The target was a HicA family toxin from a bacterial type II toxin-antitoxin system.

Target sequence: MRRNQLDWRLDDLKAIARALGIDWDQDGTSHCVFRQPGKNHVTVPGKRPIKPRYVRDFLALVDAVKGE

Starting antibody, heavy and light variable domains, each chain numbered sequentially from its first residue: VH: QVQLPESGPRLVKPSETLSLTCSVSGESITNKDYSWTWIRQHPGKGLEWIGNIYYSGRANYSPSLKTRLTISIDTSKNQFYLRLNSATAADTAVYYCARFNNSLVPKLFGPIEEDVWGQGTTVTVSS VL: DIVMTQSPLSLPVTPGEPASISCRSSQSLRLAVDLTLLDWYLQKPGQSPQLLIYLASKRASGVPDRFSGSGSGTYFTLKISRVEAEDVGVYYCMQSLRVPYTFGQGTKVEIK

Predicted complex (target, then binder):
């Protein structure tokens, strides 16, 4: 588990989203919802470090946007 | 087994259009994980990325060639194409097509499939 | 454009000895903490290039473990722990962070 631990922060995801034109909303401080028209939303809890599952979900959205 | 043979005229006259076809076999060109790429190598020189295309038709071009370059895709024929207008002797090179893995999830969380390159085709631009 | 600079450009080697090639980028290649978009390729004589290393340090499928990559940010190293005769060819680093993707000039590895 430690060998696959990622040290990602929500600001890292937001920076990537900004670069690709992926919109996001953060209500308060508990989670961030990333949106792309025609795709399922990706919701990421703000707790550090972001668990690998949420990084995978976010990057799957990124990959889908890049392939369009 | 995936293969990417390049084809097209090997001799092009100056000012004419350099046109190449990459035929993809053993896999559908519509796989969203890949970008379909053209790379060239001038005689005795290094590799130069010249552009790519996604199955959607979205393409990216090297700025140095952008005004003369078109990359297109025909998913029904499982092929993608290079068209370089107004050829000069400086365009003489070996041209490769390649399948690049463009997806971040497989790179980060698992092993990627091998990239696949064609064998290369030499195009000479000469009178 | 991101400029990639390799050193050395020519590397004569003796089989069984280590080899090291460096690559420097004009901009950071780090997209995120675990995503550094730097690849290494080998072009053996008369062959098409083949991927050796991706994400700066991960070996592609089938690549021997004598090949290792390291670095982050702007400075990267490819190491061959014990060079074999089949390792000759031209090594290229490539960045895939920003279009246009760019290669280093290449490092020609030859048997001495």
């Amino acid at each position: 588990m430690r060998r696959n631990q990622l040290d990602w922060r929500l600001d890292d995801l937001k920076a990537i989203a900004r670069a690709l034109g992926i919109d996001w909303d953060q209500d308060g401080t508990s989670h961030c919802v990333f949106r792309q028209p025609g795709k399922n939303h990706v919701t990421v809890p703000g707790k550090r470090p972001i668990k690998p599952r949420y990084v995978r979900d976010f990057l799957a959205l990124v990959d889908a946007v890049k392939g369009e | 087994q995936v293969q990417l043979p390049e084809s097209g005229p090997r001799l092009v006259k100056p000012s004419e259009t350099l046109s190449l076809t990459c035929s993809v076999s053993g896999e559908s060109i519509t796989n969203k994980d890949y970008s379909w790429t053209w790379i060239r190598q001038h005689p005795g020189k290094g590799l130069e990325w010249i552009g790519n295309i996604y199955y959607s038709g979205r393409a990216n071009y090297s700025p140095s060639l952008k005004t003369r370059l078109t990359i297109s895709i025909d998913t029904s024929k499982n092929q993608f194409y290079l068209r370089l207008n107004s050829a000069t002797a400086a365009d003489t090179a070996v041209y490769y097509c390649a399948r690049f893995n463009n997806s971040l999830v497989p790179k980060l969380f698992g092993p990627i499939e091998e990239d696949v390159w064609g064998q290369g085709t030499t195009v000479t631009v000469s009178s | 454009d991101i400029v990639m600079t390799q050193s050395p450009l020519s590397l004569p080697v003796t089989p069984g000895e280590p080899a090291s090639i460096s690559c420097r980028s004009s901009q950071s290649l780090r997209l995120a903490v675990d995503l550094t978009l730097l690849d290494w390729y080998l072009q053996k004589p008369g062959q098409s290039p083949q991927l050796l290393i991706y994400l700066a340090s991960k070996r592609a499928s089938g690549v021997p473990d004598r090949f290792s990559g390291s670095g982050s940010g702007t400075y990267f190293t490819l190491k061959i722990s014990r060079v074999e005769a089949e390792d000759v060819g031209v090594y290229y680093c490539m960045q895939s962070l920003r279009v246009p993707y760019t290669f280093g000039q290449g490092t020609k590895v030859e048997i001495k």

The structures and effects described here were all computed from a structural model, not measured, and should be read as likely but unverified predictions.

Given heavy-chain Leu104Phe, the model expected binding that was improved over the starting design, so this candidate became the template. Residue 104 sits in CDR-H3. Leucine had met the target only through its backbone, hydrogen-bonded to the target's Asp63. Phenylalanine kept that bond and added side-chain contact with Leu59, Val62 and Lys66 on the target's helical surface. The larger aromatic ring probably covered nonpolar surface that leucine had left open.

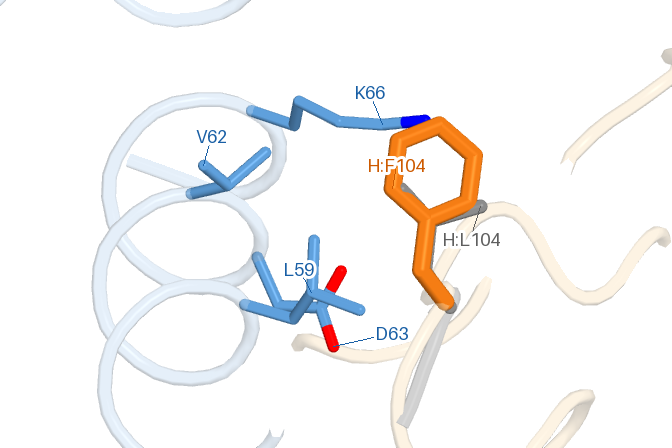
Heavy-chain Leu104Phe, with the old side chain in gray, the new one in orange and target residues Leu59, Val62, Asp63 and Lys66 in blue. The close-ups each come from a single predicted structure, whose polar contacts are dashed; the text follows the consensus of the predictions, so the two can differ.

For the variant pairing light-chain Ala32Asp with light-chain Val33Ser, we'd expect binding to be far weaker than the template's, which was kept. Both residues belong to CDR-L1. Alanine had rested against the target's Trp8, and valine against Asp7 and Trp8. Neither new side chain could be placed with confidence. Polar groups probably suited the face of Trp8 less well than nonpolar ones, though the pair does not show which replacement did more harm.

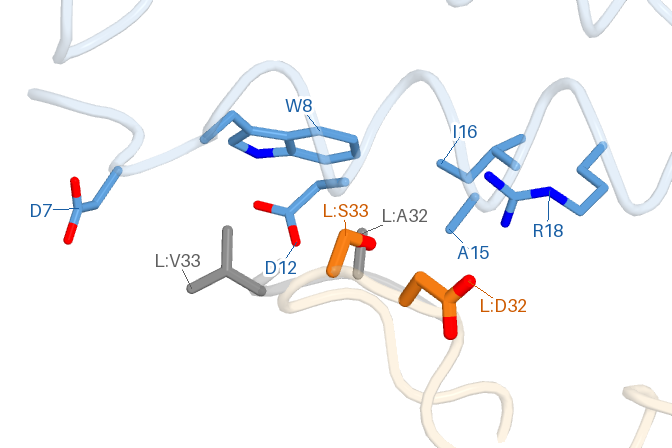
Light-chain Ala32Asp and Val33Ser laid onto the earlier pose, near target residues Asp7, Trp8, Asp12 and Ile16.

Quick pass on heavy-chain Arg58Tyr: it was predicted to hurt binding badly, and the template stood. Arg58, in CDR-H2, had used its side chain to hydrogen-bond to the backbone of the target's Lys66 while lying against Glu68. Tyrosine held no lasting contact with the target. A new touch between light-chain Ala32 and the target's Ile16 did not make up for this. Losing a positive charge beside acidic Glu68 may explain much of the drop.

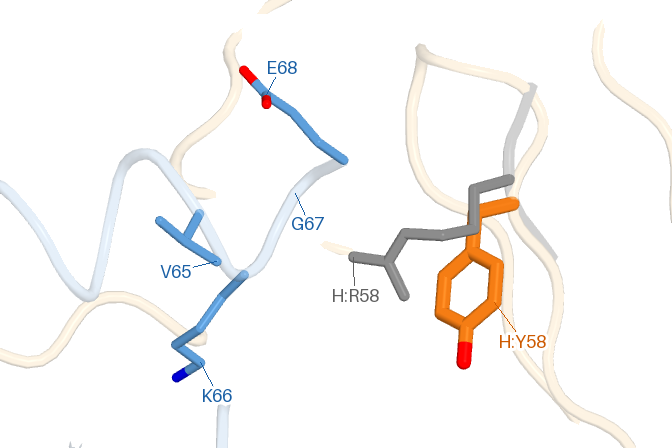
Heavy-chain Arg58Tyr, with target residues Val65, Lys66, Gly67 and Glu68.

Given heavy-chain Phe104Ser, the model expected binding that was severely diminished, and the candidate was set aside. The template's phenylalanine covered the target's Leu59, Val62 and Lys66, and its backbone bonded to Asp63. Serine had no reliable predicted placement. It is small and polar, so it probably could not replace the ring's nonpolar contact.

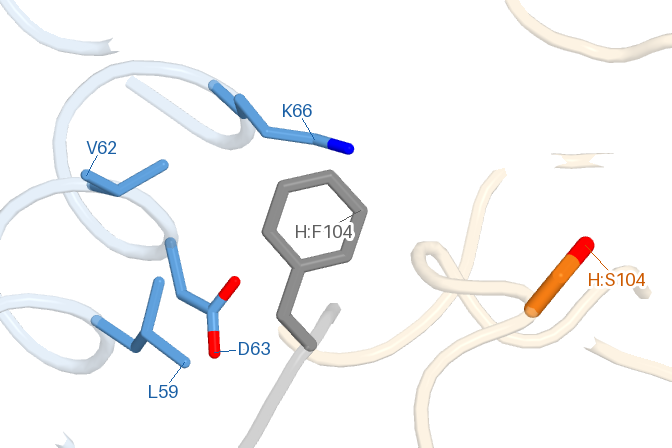
Heavy-chain Phe104Ser laid onto the earlier pose, with target residues Leu59, Val62, Asp63 and Lys66.

For the variant carrying light-chain Ala32Trp and light-chain Leu35Tyr, we'd expect binding to be far weaker than the running best's, so the template was unchanged. In CDR-L1, Ala32 had met the target's Trp8, while Leu35 had touched both Trp8 and Leu59. The model was unsure where either aromatic replacement belonged. Bulk is a plausible culprit, particularly where tryptophan took the place of tiny alanine, but the two effects cannot be separated.

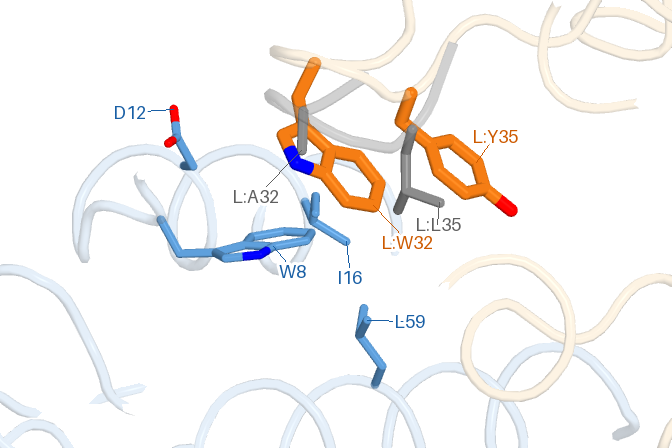
Light-chain Ala32Trp and Leu35Tyr, with target residues Trp8, Asp12, Ile16 and Leu59.

Quick pass on heavy-chain Asn102Gln with light-chain Lys58Arg: the pair was predicted to help binding, and it became the new template. In CDR-H3, Asn102 had offered only a backbone hydrogen bond to the target's Lys66. Gln102 kept it and added a side-chain hydrogen bond and close contact with the same lysine, as its longer polar side chain might allow. In CDR-L2, light-chain Lys58 had sat near the target's Arg3, an unfavorable pairing of like charges; Arg58 made no lasting contact. Heavy-chain Ser56 also gained a hydrogen bond to the backbone of the target's Glu68, while heavy-chain Arg58 no longer lay against that residue. The gain belongs to the pair.

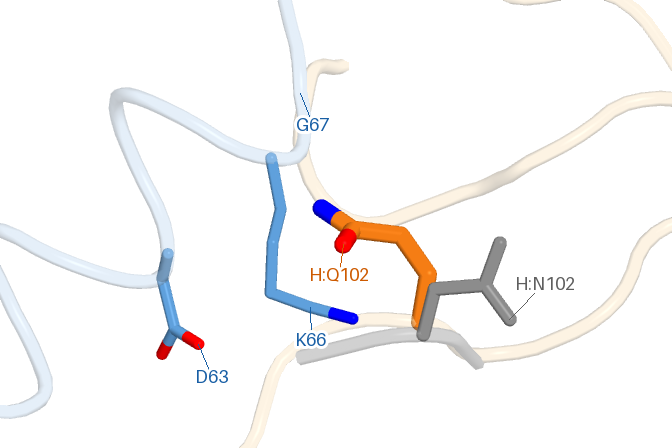
Heavy-chain Asn102Gln, with target residues Asp63, Lys66 and Gly67.

Given heavy-chain Phe104Glu and heavy-chain Val105His, the model expected binding that was greatly diminished, and the template was retained. These CDR-H3 neighbors had both bonded to the target's Asp63 through their backbones. Phe104 had also covered Leu59, Val62 and Lys66, and Val105 had covered Arg56, Leu59 and Ala60. Neither replacement settled into a trustworthy position. Swapping two nonpolar side chains for polar ones probably weakened this contact, though the shares are unknown.

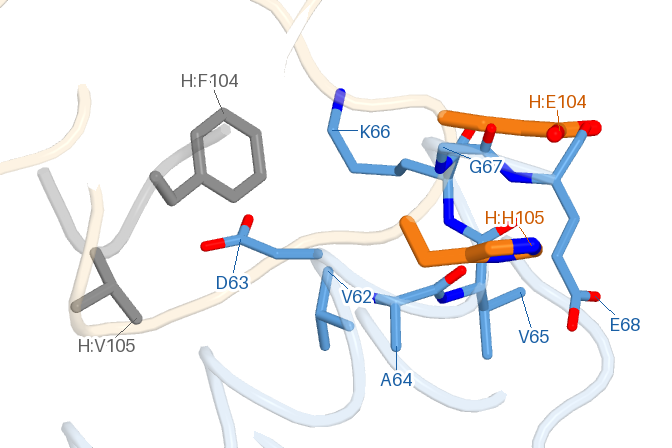
Heavy-chain Phe104Glu and Val105His laid onto the earlier pose, near target residues Val62, Asp63, Lys66 and Gly67.

For the variant with heavy-chain Phe104Leu and light-chain Asp34Leu, we'd expect binding to be far weaker than the template's, which remained in place. Phe104 had its usual contacts with the target's Leu59, Val62 and Lys66, plus the backbone bond to Asp63. Asp34, in CDR-L1, had hydrogen-bonded to the target's Trp8. Both leucines were left without a dependable pose. Leucine's side chain cannot hydrogen-bond, a likely cost at position 34, but the result does not isolate it.

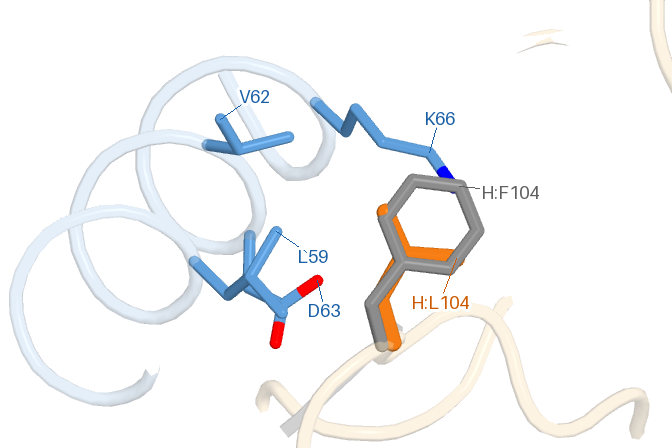
Heavy-chain Phe104Leu, with target residues Leu59, Val62, Asp63 and Lys66.

Quick pass on heavy-chain Val105Leu with light-chain Asp34Ile: the pair was predicted to hurt binding badly, and it was not carried forward. Val105 had touched the target's Arg56, Leu59 and Ala60 and bonded to Asp63 through its backbone; Asp34 had hydrogen-bonded to Trp8. Neither new residue was placed convincingly. Isoleucine, like leucine, lacks a polar side chain for that bond, which may have contributed.

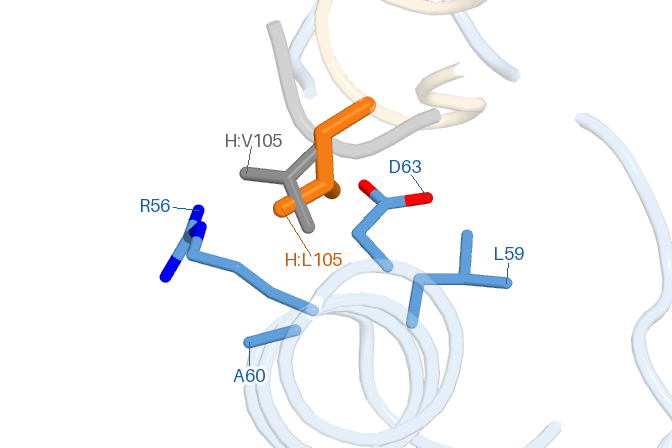
Heavy-chain Val105Leu, with target residues Arg56, Leu59, Ala60 and Asp63.

Given heavy-chain Phe109Leu and heavy-chain Pro111Trp, the model expected binding that was sharply diminished, leaving the template as it was. Both sites lie in CDR-H3. Phe109 had rested on the target's Val55 and Arg56, whereas Pro111 had no lasting target contact. The positions of both replacements were doubtful. Loss of the aromatic ring at 109 may have mattered, but the added bulk of Trp111 could equally have done the damage.

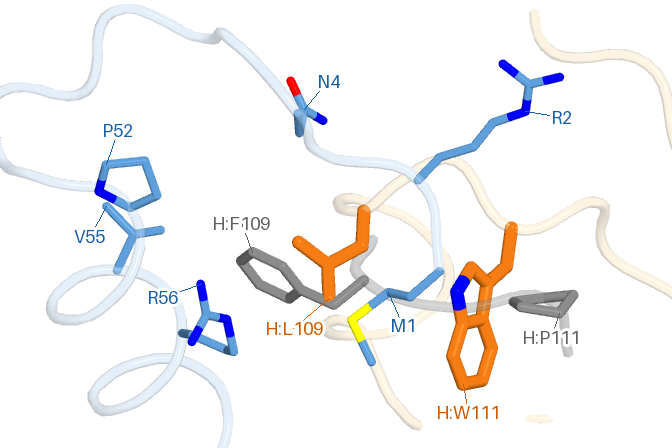
Heavy-chain Phe109Leu and Pro111Trp, near target residues Asn4, Pro52, Val55 and Arg56.

For the variant joining heavy-chain Phe109Arg to light-chain Asp34Ala, we'd expect binding to be far weaker than the running best's, and the template was kept. Phe109 had covered the target's Val55 and Arg56, and Asp34 had hydrogen-bonded to Trp8. Neither replacement had a well-supported pose. Arginine probably fared poorly beside Arg56, which carries the same charge, yet alanine's loss of the polar group at 34 remains an equally open explanation.

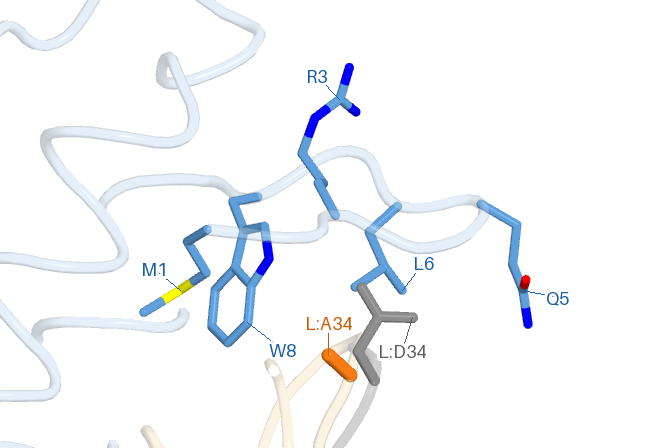
Light-chain Asp34Ala, near target residues Arg3, Gln5, Leu6 and Trp8.

Quick pass on light-chain Arg30Tyr with light-chain Val33Pro: the pair was predicted to help binding, and it became the template. Both residues are in CDR-L1. Arg30 had no lasting target contact, and Tyr30 only grazed the target's Asp12. The clearer change was at 33, where valine had touched Trp8 alone. Proline reached Asp7, Trp8 and Asp12 and added a backbone hydrogen bond to Trp8. Since valine and proline are both nonpolar, polarity does not explain the difference, and the gain cannot be assigned to either replacement alone.

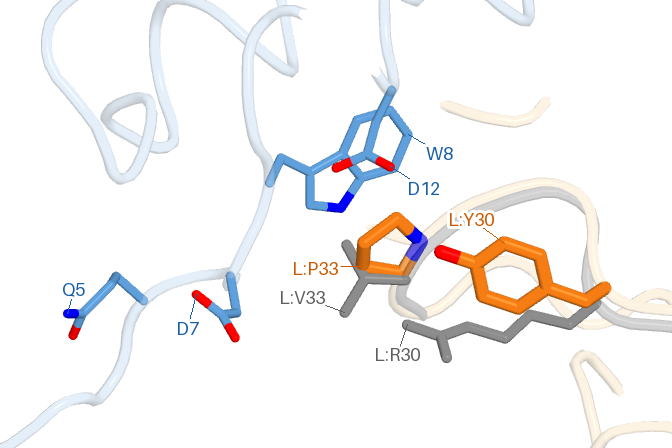
Light-chain Arg30Tyr and Val33Pro, with target residues Gln5, Asp7, Trp8 and Asp12.

Given heavy-chain Phe104Leu and light-chain Pro33Val, the model expected binding that was far poorer, and the template held. Leu104 kept its backbone bond to the target's Asp63 but lost the contact with Leu59, Val62 and Lys66. Val33 kept Asp7 and Trp8, including the backbone bond to Trp8, but lost Asp12. Heavy-chain Gln102 also drew away from Lys66, while light-chain Ala32 gained contact with Ile16. Leucine's smaller, nonaromatic side chain probably covered too little surface, though Val33 may share the blame.

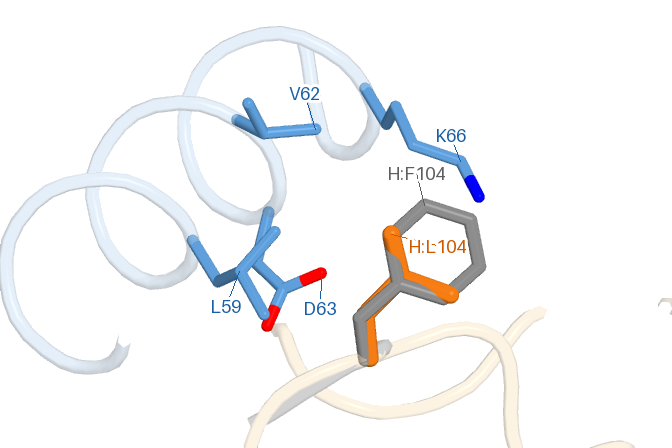
Heavy-chain Phe104Leu, with target residues Leu59, Val62, Asp63 and Lys66.

For the variant with heavy-chain Gln102Leu and heavy-chain Val105Leu, we'd expect binding to be weaker than the template's, a plain drop rather than a collapse, so it was not adopted. Leu102 kept the backbone bond to the target's Lys66 but lost the side chain's hydrogen bond and contact. Leu105 preserved all of valine's contacts, with Arg56, Leu59, Ala60 and Asp63. Light-chain Leu35 also let go of Leu59. The loss of glutamine's polar group is the likelier cause, but the pairing leaves doubt.

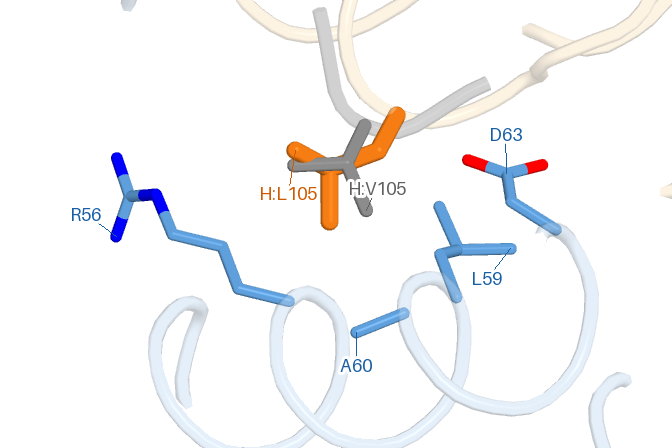
Heavy-chain Val105Leu, with target residues Arg56, Leu59, Ala60 and Asp63.

Quick pass on heavy-chain Tyr54Arg with heavy-chain Phe109Gly: the pair was predicted to hurt binding badly, and the template survived. Tyr54, in CDR-H2, had made only light contact with the target's Lys66 and Gly67. Phe109 had covered Leu6, Val55 and Arg56. Neither replacement could be located reliably. Glycine has no side chain to cover that patch, a probable cost, although Arg54 may also have contributed.

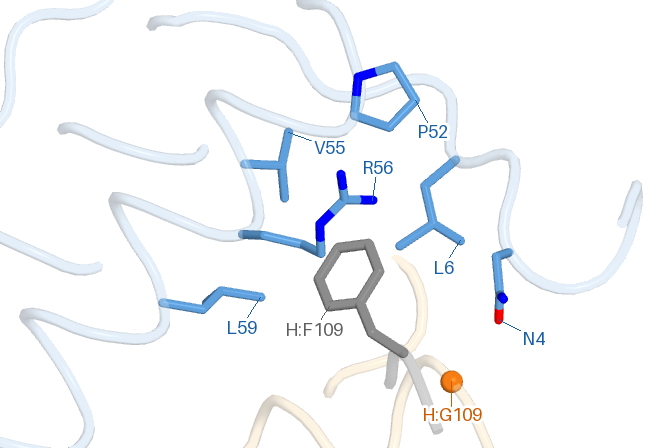
Heavy-chain Phe109Gly, near target residues Leu6, Pro52, Val55 and Arg56.

Given heavy-chain Ser103Lys, the model expected binding that was greatly diminished, and the template stayed. Ser103, in CDR-H3, had sat snugly against the target's Asp63. Opposite charges might have seemed promising, yet Lys103 made only a faint contact there. The whole binding pose shifted, and heavy-chain Gln102 lost its contact with Lys66 while light-chain Pro33 lost Asp7. Lysine's greater size may have outweighed any benefit from charge.

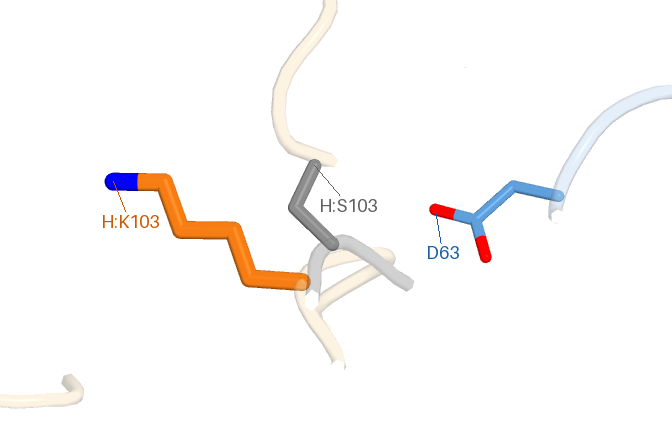
Heavy-chain Ser103Lys, with the old binder laid onto the new pose and target residue Asp63 shown.

For the variant with light-chain Tyr30Trp and light-chain Leu31Phe, we'd expect binding to be about on par with the running best's, so the template was not replaced. Tyr30's faint contact with the target's Asp12 disappeared, but Phe31 still covered Ile16, as Leu31 had. Light-chain Ala32 gained Ile16, while Pro33 lost Asp7. Both replacements preserved broadly nonpolar character, which may be why little changed overall.

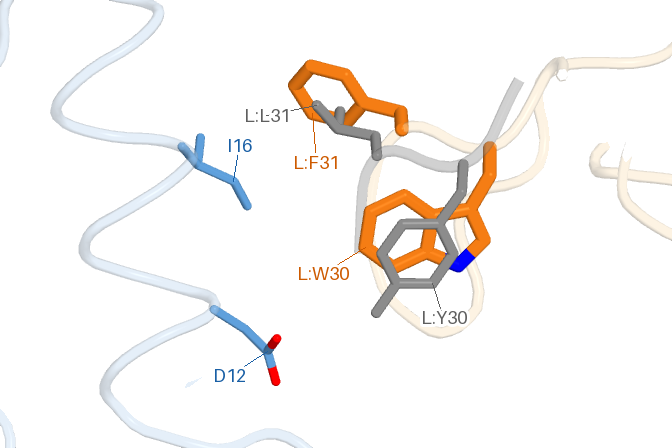
Light-chain Tyr30Trp and Leu31Phe, with target residues Asp12 and Ile16.

Quick pass on heavy-chain Arg58Asp with light-chain Ala32Leu: the pair was predicted to hurt binding badly, and it was rejected. Arg58's side chain had hydrogen-bonded to the backbone of the target's Lys66 and Glu68, and Ala32 had touched Trp8. Neither new side chain was modelled with confidence. Aspartate probably suffered from sharing a negative charge with nearby Glu68, but the larger Leu32 may also have done harm.

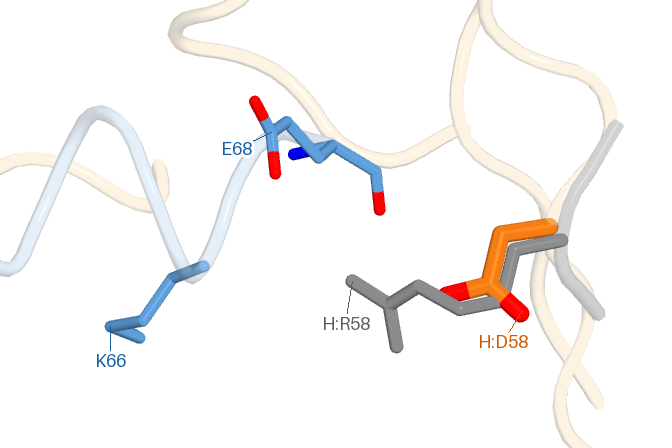
Heavy-chain Arg58Asp laid onto the earlier pose, with target residues Lys66 and Glu68.

The best design overall was therefore the template formed with Tyr30 and Pro33 in the light chain. It also carried heavy-chain Phe104 and Gln102 and light-chain Arg58, and its predicted binding was far better than the starting antibody's.

Final antibody, heavy and light variable domains: VH: QVQLPESGPRLVKPSETLSLTCSVSGESITNKDYSWTWIRQHPGKGLEWIGNIYYSGRANYSPSLKTRLTISIDTSKNQFYLRLNSATAADTAVYYCARFNQSFVPKLFGPIEEDVWGQGTTVTVSS VL: DIVMTQSPLSLPVTPGEPASISCRSSQSLYLAPDLTLLDWYLQKPGQSPQLLIYLASRRASGVPDRFSGSGSGTYFTLKISRVEAEDVGVYYCMQSLRVPYTFGQGTKVEIK

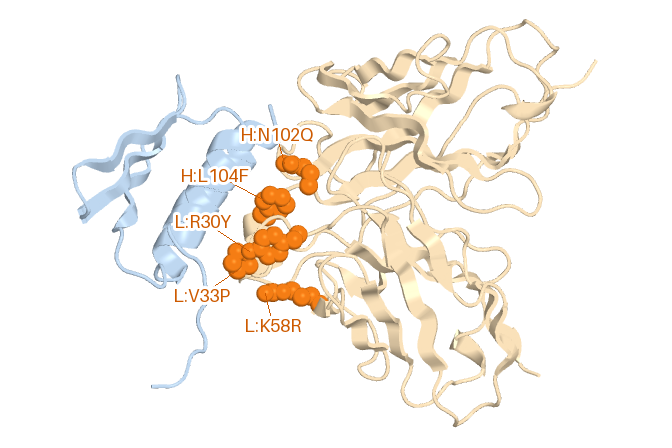
The whole final complex, with the target in pale blue, the binder in pale orange and the side chains that differ from the start as orange spheres.

The predictions favored a binder whose CDR-H3 lies along the target's helical surface while CDR-L1 surrounds Trp8. At heavy-chain 104, they favored phenylalanine over leucine and serine, each tested alone against it; glutamate also failed, but in a pair. At heavy-chain 109, an aromatic side chain remains the best-supported choice near Leu6, Val55 and Arg56, although every alternative was tested alongside another replacement. Valine served well at 105, where leucine could keep the same contacts.

Polar requirements were more local. Heavy-chain Arg58 appeared important near Lys66 and Glu68: tyrosine alone was predicted to be costly, and aspartate failed in a pair. Heavy-chain 102 seemed to favor glutamine, which can engage Lys66 through its side chain, while 103 favored small serine over lysine despite the nearby acid.

In the light chain, the evidence leaned toward small, nonpolar alanine at 32, proline at 33, and aspartate at 34 to hydrogen-bond with Trp8, all with the caution that paired replacements require. Position 31 seemed to accept either leucine or phenylalanine against Ile16. The predictions advise against bulk at light-chain 32, nonpolar side chains at light-chain 34, and trading heavy-chain Phe104 for something smaller or polar. They also warn that an attractive charge pairing, as at heavy-chain 103, does not guarantee a better fit.